# Reading a nanobody interface on the arginine repressor

Target, arginine repressor from Enterobacterales (possibly a single domain): MPTTTSPLKNLVLDVDHNDAVVVIHTSPGAAQLIARLLDSLGKSQGILGTIAGDDTIFVTPVQRLYRSEAA

Starting nanobody: QVQLQESGGGLVQAGGSLRLSCKASGITLSYARMTWYRQAPGKERELVALIWPFGSEQTVDSVKGRFTISRDNVQNTVYLEMNNLKPEDTAVYYCNAFDFLTLEEYWGQGTQVTVSS

Predicted complex (target, then binder):
């Protein structure tokens, strides 16, 4: 899992949120690839899931953290 | 360059309290999911609590009601308030950041918490 330097970081243009989700705006065409990276973090990292369009990702948190498995 | 510096660990009697701090530099906490992990001797590192950019915070069941994560975006600092400490809470506690703007993960060096019976 890439955890140091990501070649995708230049494609994220903005991060915002409301009371429930993180909203990520990306360069056109980049959202699905970045969303796959975020999905790889999984529920043990608090992410229930993502949905991506062409240039926008919604990241949704789990409602409840369970004890994580060993890293 | 991003740095996370933990502080506030130490030796405390069971039932006592400690507050850990994690001062961040080189990132903006409002774009990051901040997490506390701990690792006890002979065990694997485990997640303890996290806080989202929108302020929602979550803790694992084993510390629920005893530990509270919070942050101060002006001071760029994350806290872990630990109450009613137990010997099983003895571990090195690590601050972790996932920055949604850069898609990078960062780790602090850790701070030792020792709870004596």

The site combines hydrophobic residues from the target's strands (Val15, Val22, Val59) and a helix (Ile34, Leu37, Leu38), bordered by loops around Asp19, Gln45 and Leu65. Numbering is sequential along each chain, not an antibody scheme. All structures and binding effects here come from computation, not experiment.

## Hydrophobic contacts and the Leu65 loop

Trial 1 puts methionine in place of binder Tyr31, which touches target Val15, and tyrosine in place of Leu103, which sits against target Leu8, Val12, Ile34 and Leu37. Compared with the starting design, the pair is predicted to reduce affinity. No reliable pose emerges to explain why, though a larger, more polar tyrosine may suit that greasy patch poorly.

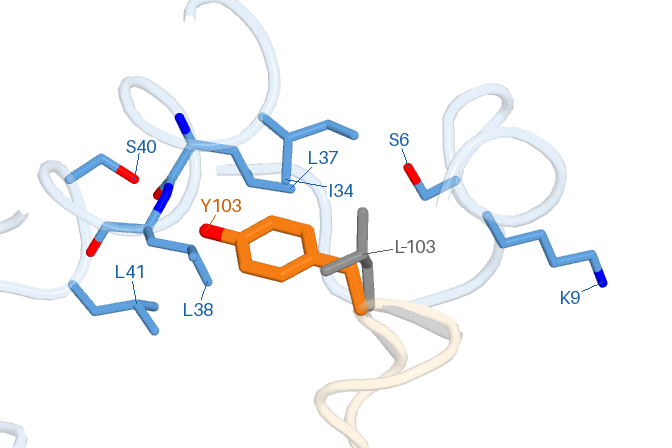
Tyrosine (orange) in place of Leu103 (gray), overlaid on the earlier pose near target Ile34, Leu37 and Leu38 (blue). The close-ups each come from a single predicted structure, whose polar contacts are dashed; the description keeps to bonds found in a majority of the models.

Trial 2 puts tryptophan in place of Gln58 in CDR2 and isoleucine in place of Glu105 in CDR3. Gln58 hydrogen-bonds to the backbone of target Val62 and touches Leu65; Glu105 has no steady partner. Predicted affinity decreases relative to the start. The placement is uncertain, so contacts offer no explanation.

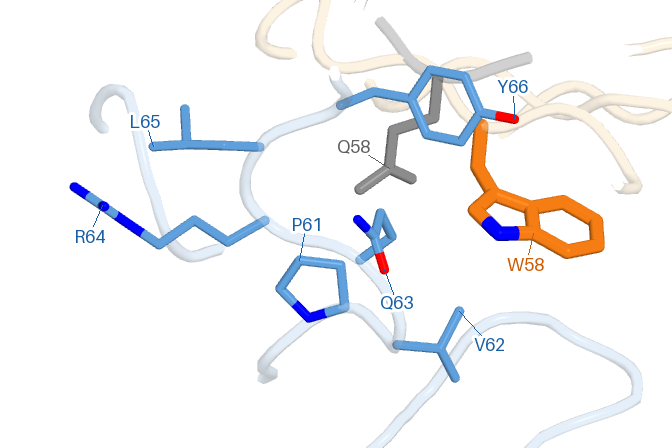
Tryptophan in place of Gln58, beside target Pro61 through Tyr66.

Trial 3 puts valine in place of the same Gln58 and serine in place of Thr102, which rests on target Lys9. Relative to the start, modelled binding improves, making this the current lead. Val58 lies along target Gln63, Arg64 and Leu65, while Ser102 only grazes Lys9. Compact nonpolar packing may outweigh the lost hydrogen bond, but either mutation could be responsible.

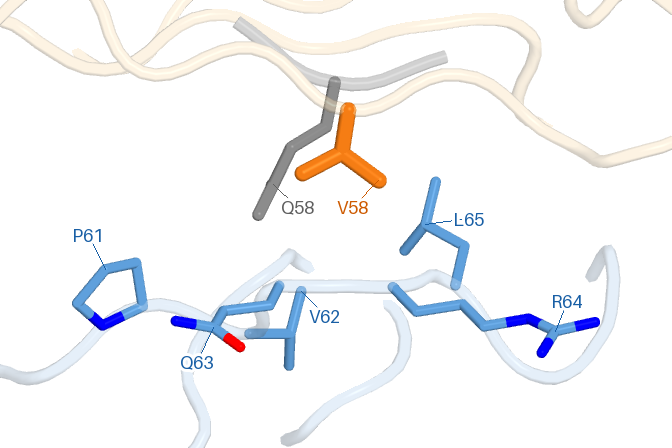
Valine in place of Gln58, beside target Gln63, Arg64 and Leu65.

## CDR2 and the target's strands

Trial 4 puts asparagine in place of Phe54, whose ring covers target His17, Asp19 through Val22, and Pro61. With this applied, binding is predicted to be roughly maintained, and the current lead stays. Asn54 still touches His17 and hydrogen-bonds to the backbone of target Asn18 and Asp19, plausibly compensating for the lost ring.

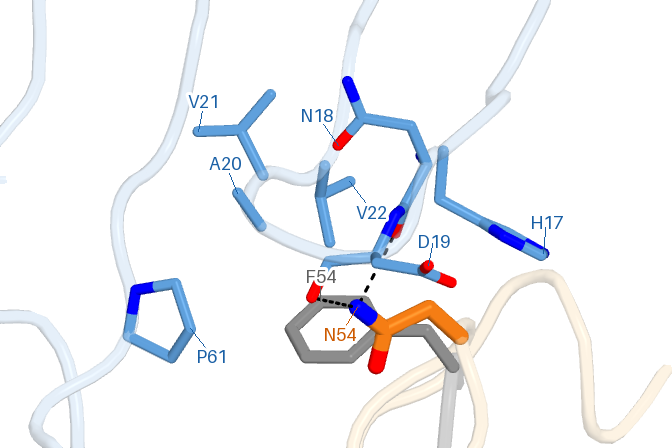
Asparagine in place of Phe54, with target His17 through Val22 and Pro61.

Trial 5 puts isoleucine in place of Leu50, which touches target Leu65, and threonine in place of Pro53, which touches target His17 and Val22. The variant is computed to be on par with the current lead and is not kept. Ile50 retains Leu65 and Thr53 retains His17, suggesting that similarly sized residues can do these jobs.

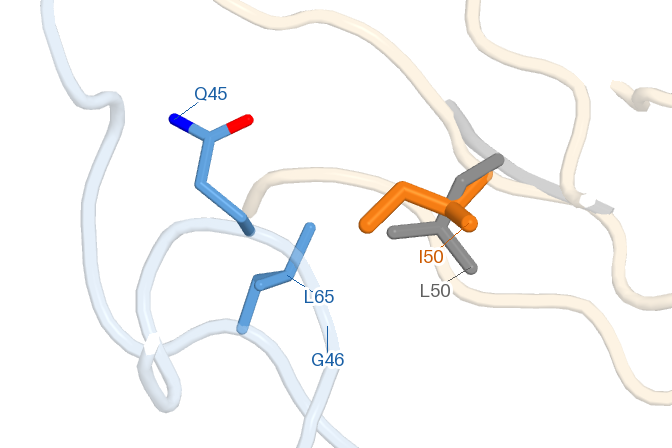
Isoleucine in place of Leu50, with target Gln45, Gly46 and Leu65.

Trial 6 puts methionine in place of Trp52 and tyrosine in place of Glu104. The tryptophan spans target Val22, Gly46, Ile47, Val59 and Pro61; the glutamate brushes target Thr4 through Ser6. Compared with the current lead, the pair is predicted to reduce affinity. No dependable pose results. A flexible methionine probably cannot cover the surface an indole does, although Tyr104 may contribute.

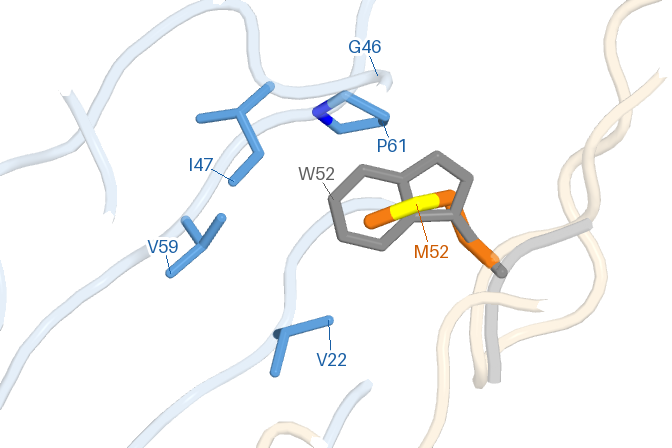
Methionine in place of Trp52, among target Val22, Ile47, Val59 and Pro61.

## Around target Gln45

Trial 7 puts asparagine in place of Arg33 in CDR1. The arginine lies against target Gln45, hydrogen-bonding to both its backbone and side chain. Predicted affinity increases greatly, and this becomes the current lead. Asn33 keeps only the backbone bond, while other binder contacts shift: Tyr37 bonds to the backbone of target Ser44, Leu50 trades target Leu65 for Gln45, and Trp52 reaches target Thr60. The shorter, neutral side chain may let its neighbors settle more favorably.

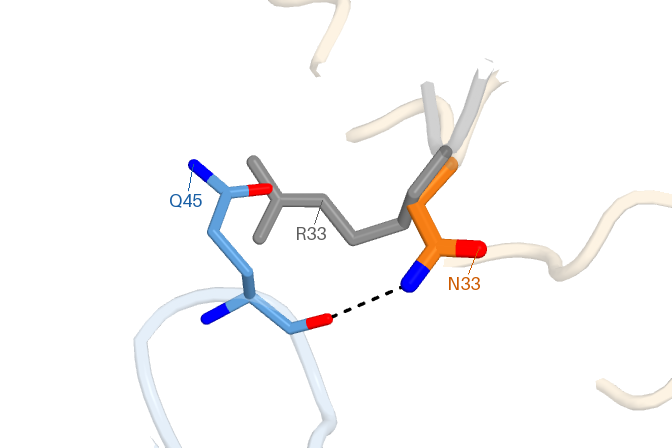
Asparagine in place of Arg33, next to target Gln45.

Trial 8 puts serine in place of Val58, now touching target Gln63 and Leu65, and threonine in place of Phe98, which meets target Leu38, Leu41 and Gln45. Relative to the current lead, modelled binding deteriorates. Ser58 keeps only Leu65, and Thr98 hydrogen-bonds to Gln45 but loses both helix leucines. The new bond apparently fails to repay the packing lost across the pair.

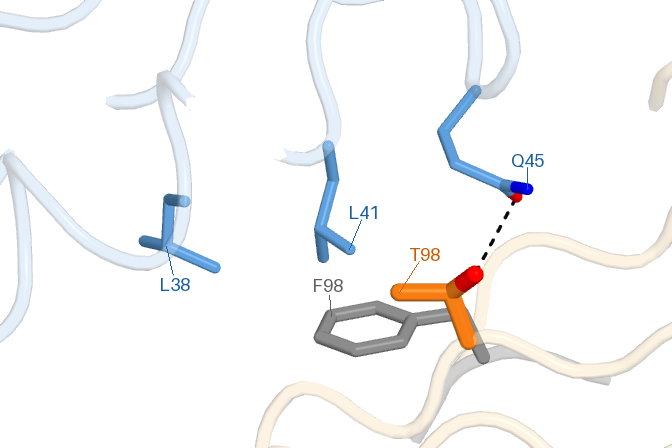
Threonine in place of Phe98, with target Leu38, Leu41 and Gln45.

Trial 9 puts tryptophan in place of Tyr31, on target Val15, and leucine in place of Asn33, bonded to the target's Gln45 backbone. With both applied, binding is expected to be sharply reduced. The complex cannot be placed with confidence. Leucine's side chain cannot hydrogen-bond and tryptophan adds bulk, so either could matter.

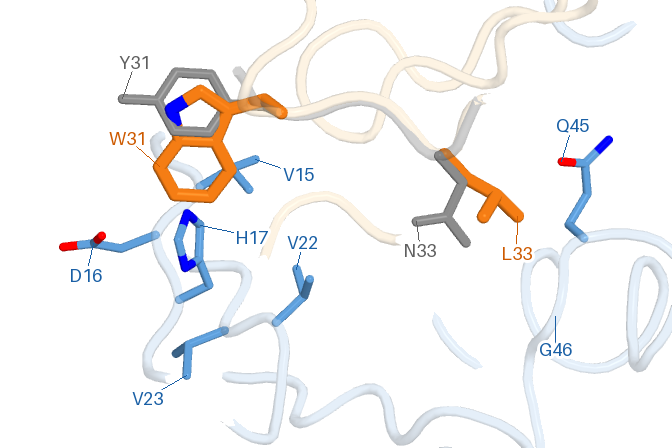
Tryptophan and leucine in place of Tyr31 and Asn33, overlaid on the earlier pose near target Val15 and Gln45.

## The phenylalanine contacts

Trial 10 puts isoleucine in place of both Asn96 and Phe100 in CDR3. Asn96 hydrogen-bonds to target Gln45, and Phe100 nestles among target Val15, Val22, Ile24, Leu38 and Val59. In predicted binding, the variant is far inferior to the current lead. Its pose is unresolved. Isoleucine may be too small to bridge strands and helix as the ring does, but the lost amide is also a candidate.

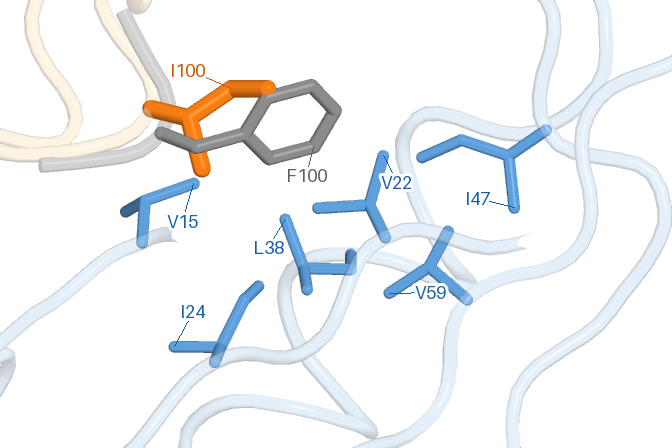
Isoleucine in place of Phe100, among target Val15, Val22, Ile24 and Leu38.

Trial 11 puts tryptophan in place of Phe54, on target His17 through Val22 and Pro61, and aspartate in place of Phe98, on target Leu38, Leu41 and Gln45. Compared with the current lead, this is predicted to reduce affinity severely. There is no trustworthy pose to inspect. A charge beside leucines is probably costly, and the larger ring might also crowd the target loop.

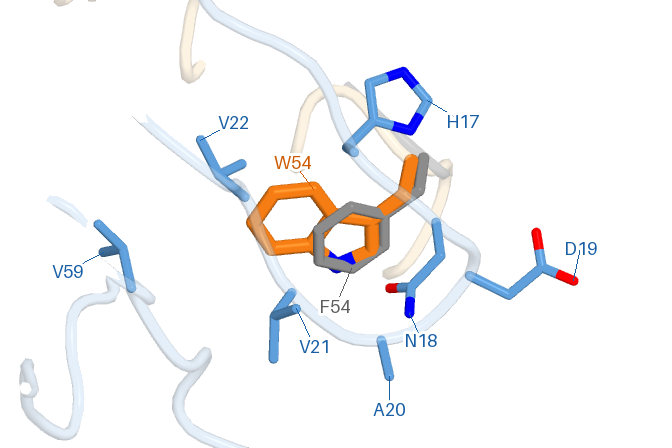
Tryptophan in place of Phe54, overlaid on the earlier pose beside target His17 through Val22.

## CDR1 and the interface rim

Trial 12 puts phenylalanine in place of Leu29, which has no steady target contact, and valine in place of Tyr31, on target Val15. Predicted affinity increases, and both mutations join the current lead. Val31 still touches Val15, and Phe29 finds no steady partner. The contacts do not explain the gain; a better-seated CDR1 is one possibility.

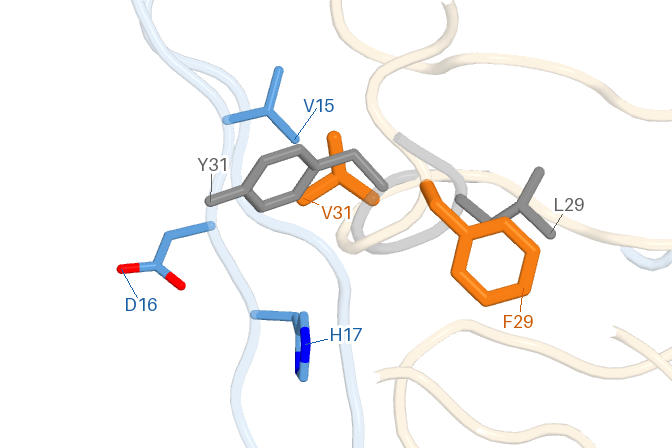
Valine in place of Tyr31 and phenylalanine in place of Leu29, with target Val15 through His17.

Trial 13 puts isoleucine in place of Glu105, which now skims target Gln45, and leucine in place of Tyr106, which lacks a lasting contact. Relative to the current lead, modelled binding is essentially unchanged, and neither is kept. Ile105 only brushes target Thr4, Leu41 and Gln45, while Leu106 remains unengaged. This tolerance hints that Trp58 was the problem in trial 2, although the background differs.

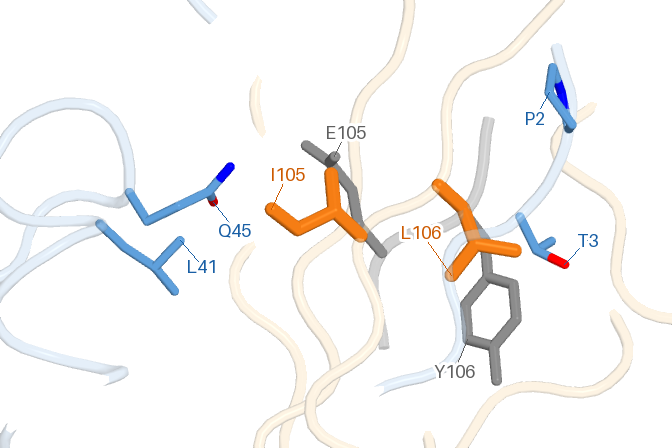
Isoleucine and leucine in place of Glu105 and Tyr106, with target Leu41 and Gln45.

Trial 14 puts serine in place of Ala32, a CDR1 residue without a steady target partner. Binding is expected to be maintained, and the current lead keeps alanine. Serine makes no consistent contact either, so its hydroxyl seems to add little.

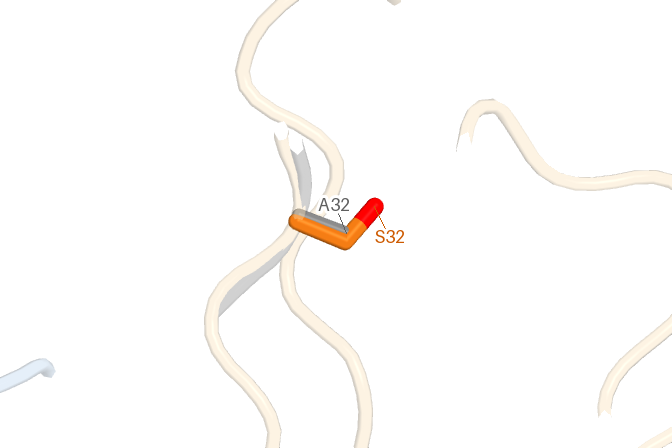
Serine in place of Ala32, with no target residue near enough to draw.

## The His17 edge and the helical patch

Trial 15 puts phenylalanine in place of Val31, on target Val15, and glutamate in place of Pro53, on target His17. The pair makes the binder far inferior to the current lead in predicted affinity. Both positions keep their partners, but binder Phe54 loses target Asn18, Ala20 and Val21 while regaining Val22. Added bulk, added charge or the loss of proline's rigidity may displace CDR2.

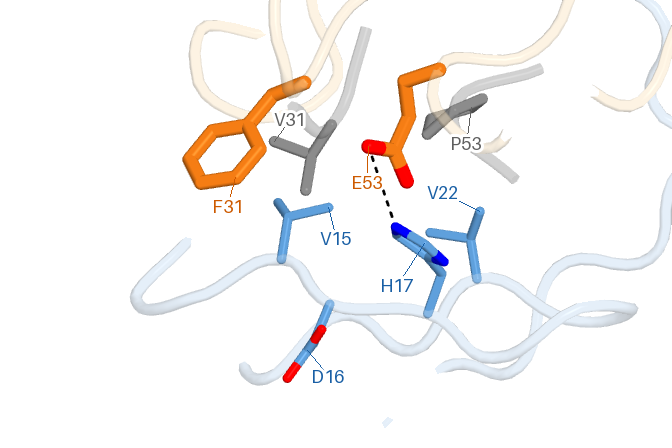
Glutamate in place of Pro53 and phenylalanine in place of Val31, near target Val15, His17 and Val22.

Trial 16 puts leucine in place of Phe54, which covers target His17 through Val21 and Pro61. Compared with the current lead, this single mutation is predicted to reduce affinity greatly. Leu54 touches only His17. It offers neither the ring's broad coverage nor asparagine's hydrogen bonds, which may explain why the seemingly conservative swap is costly when the polar one, on an earlier lead, was not.

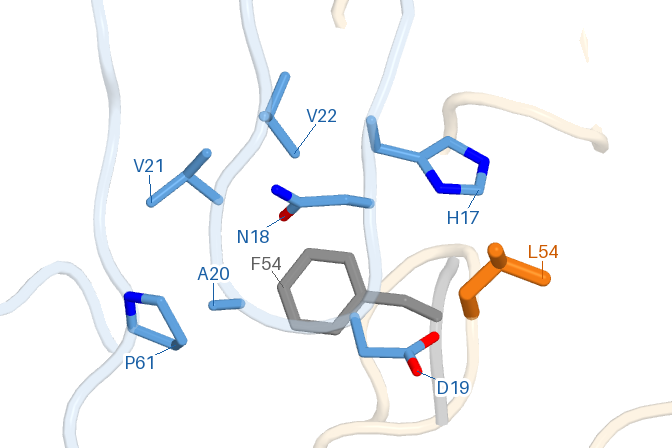
Leucine in place of Phe54, with target His17 through Val22 and Pro61.

Trial 17 puts isoleucine in place of Leu101, on target Asp14 and Val15, and tryptophan in place of Leu103, on target Leu8, Val12, Ile34 and Leu37. Against the current lead, predicted affinity decreases steeply. Ile101 keeps only Val15, and Trp103 exchanges target Leu8 and Leu37 for Lys9 and Leu38. Binder Phe98 loses target Leu38 and Phe100 loses target Val59, suggesting that the indole pushes its neighbors aside, though its effect is not isolated.

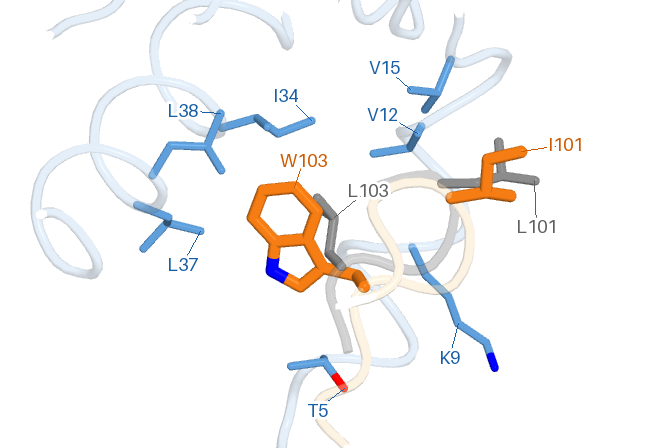
Tryptophan in place of Leu103 and isoleucine in place of Leu101, near target Val12, Val15, Ile34 and Leu38.

## The interface as a whole

The best design comes from trial 12. It carries Phe29, Val31, Asn33, Val58 and Ser102, has a confidently modelled interface, and is predicted to bind far better than the start.

Final sequence: QVQLQESGGGLVQAGGSLRLSCKASGITFSVANMTWYRQAPGKERELVALIWPFGSEVTVDSVKGRFTISRDNVQNTVYLEMNNLKPEDTAVYYCNAFDFLSLEEYWGQGTQVTVSS

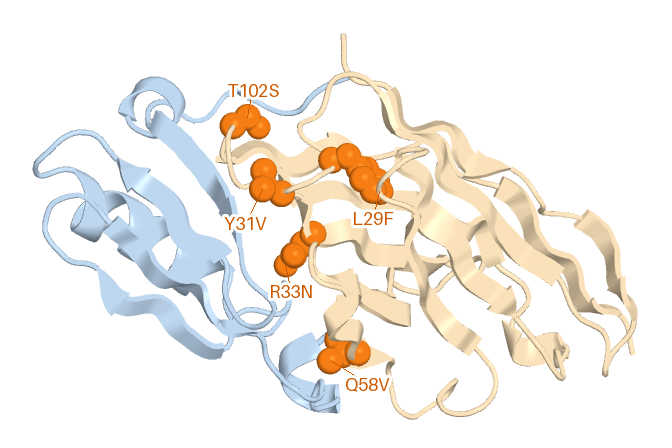
The final complex, with the target pale blue, the binder pale orange and the mutated side chains as orange spheres.

The predictions favor a broad hydrophobic face on the binder: Trp52 and Phe100 over the target's strands, with Phe98 and Leu103 against its helical patch. Support for these comes from contacts and paired mutations, so their individual shares are uncertain. Single mutations speak more clearly. Position 33 prefers asparagine to arginine for bonding to the target's Gln45 backbone, and position 54 accepts either a phenyl ring or a backbone-bonding asparagine.

Around that core, the predictions lean toward compact valines at binder positions 31 and 58, and are indifferent to the changes tried at 32 and, together, at 105 and 106. They argue against leucine at 54 and, more tentatively, against large aromatics at 31, 58 or 103, small polar or charged residues at 98, and giving up the rings at 52 and 100.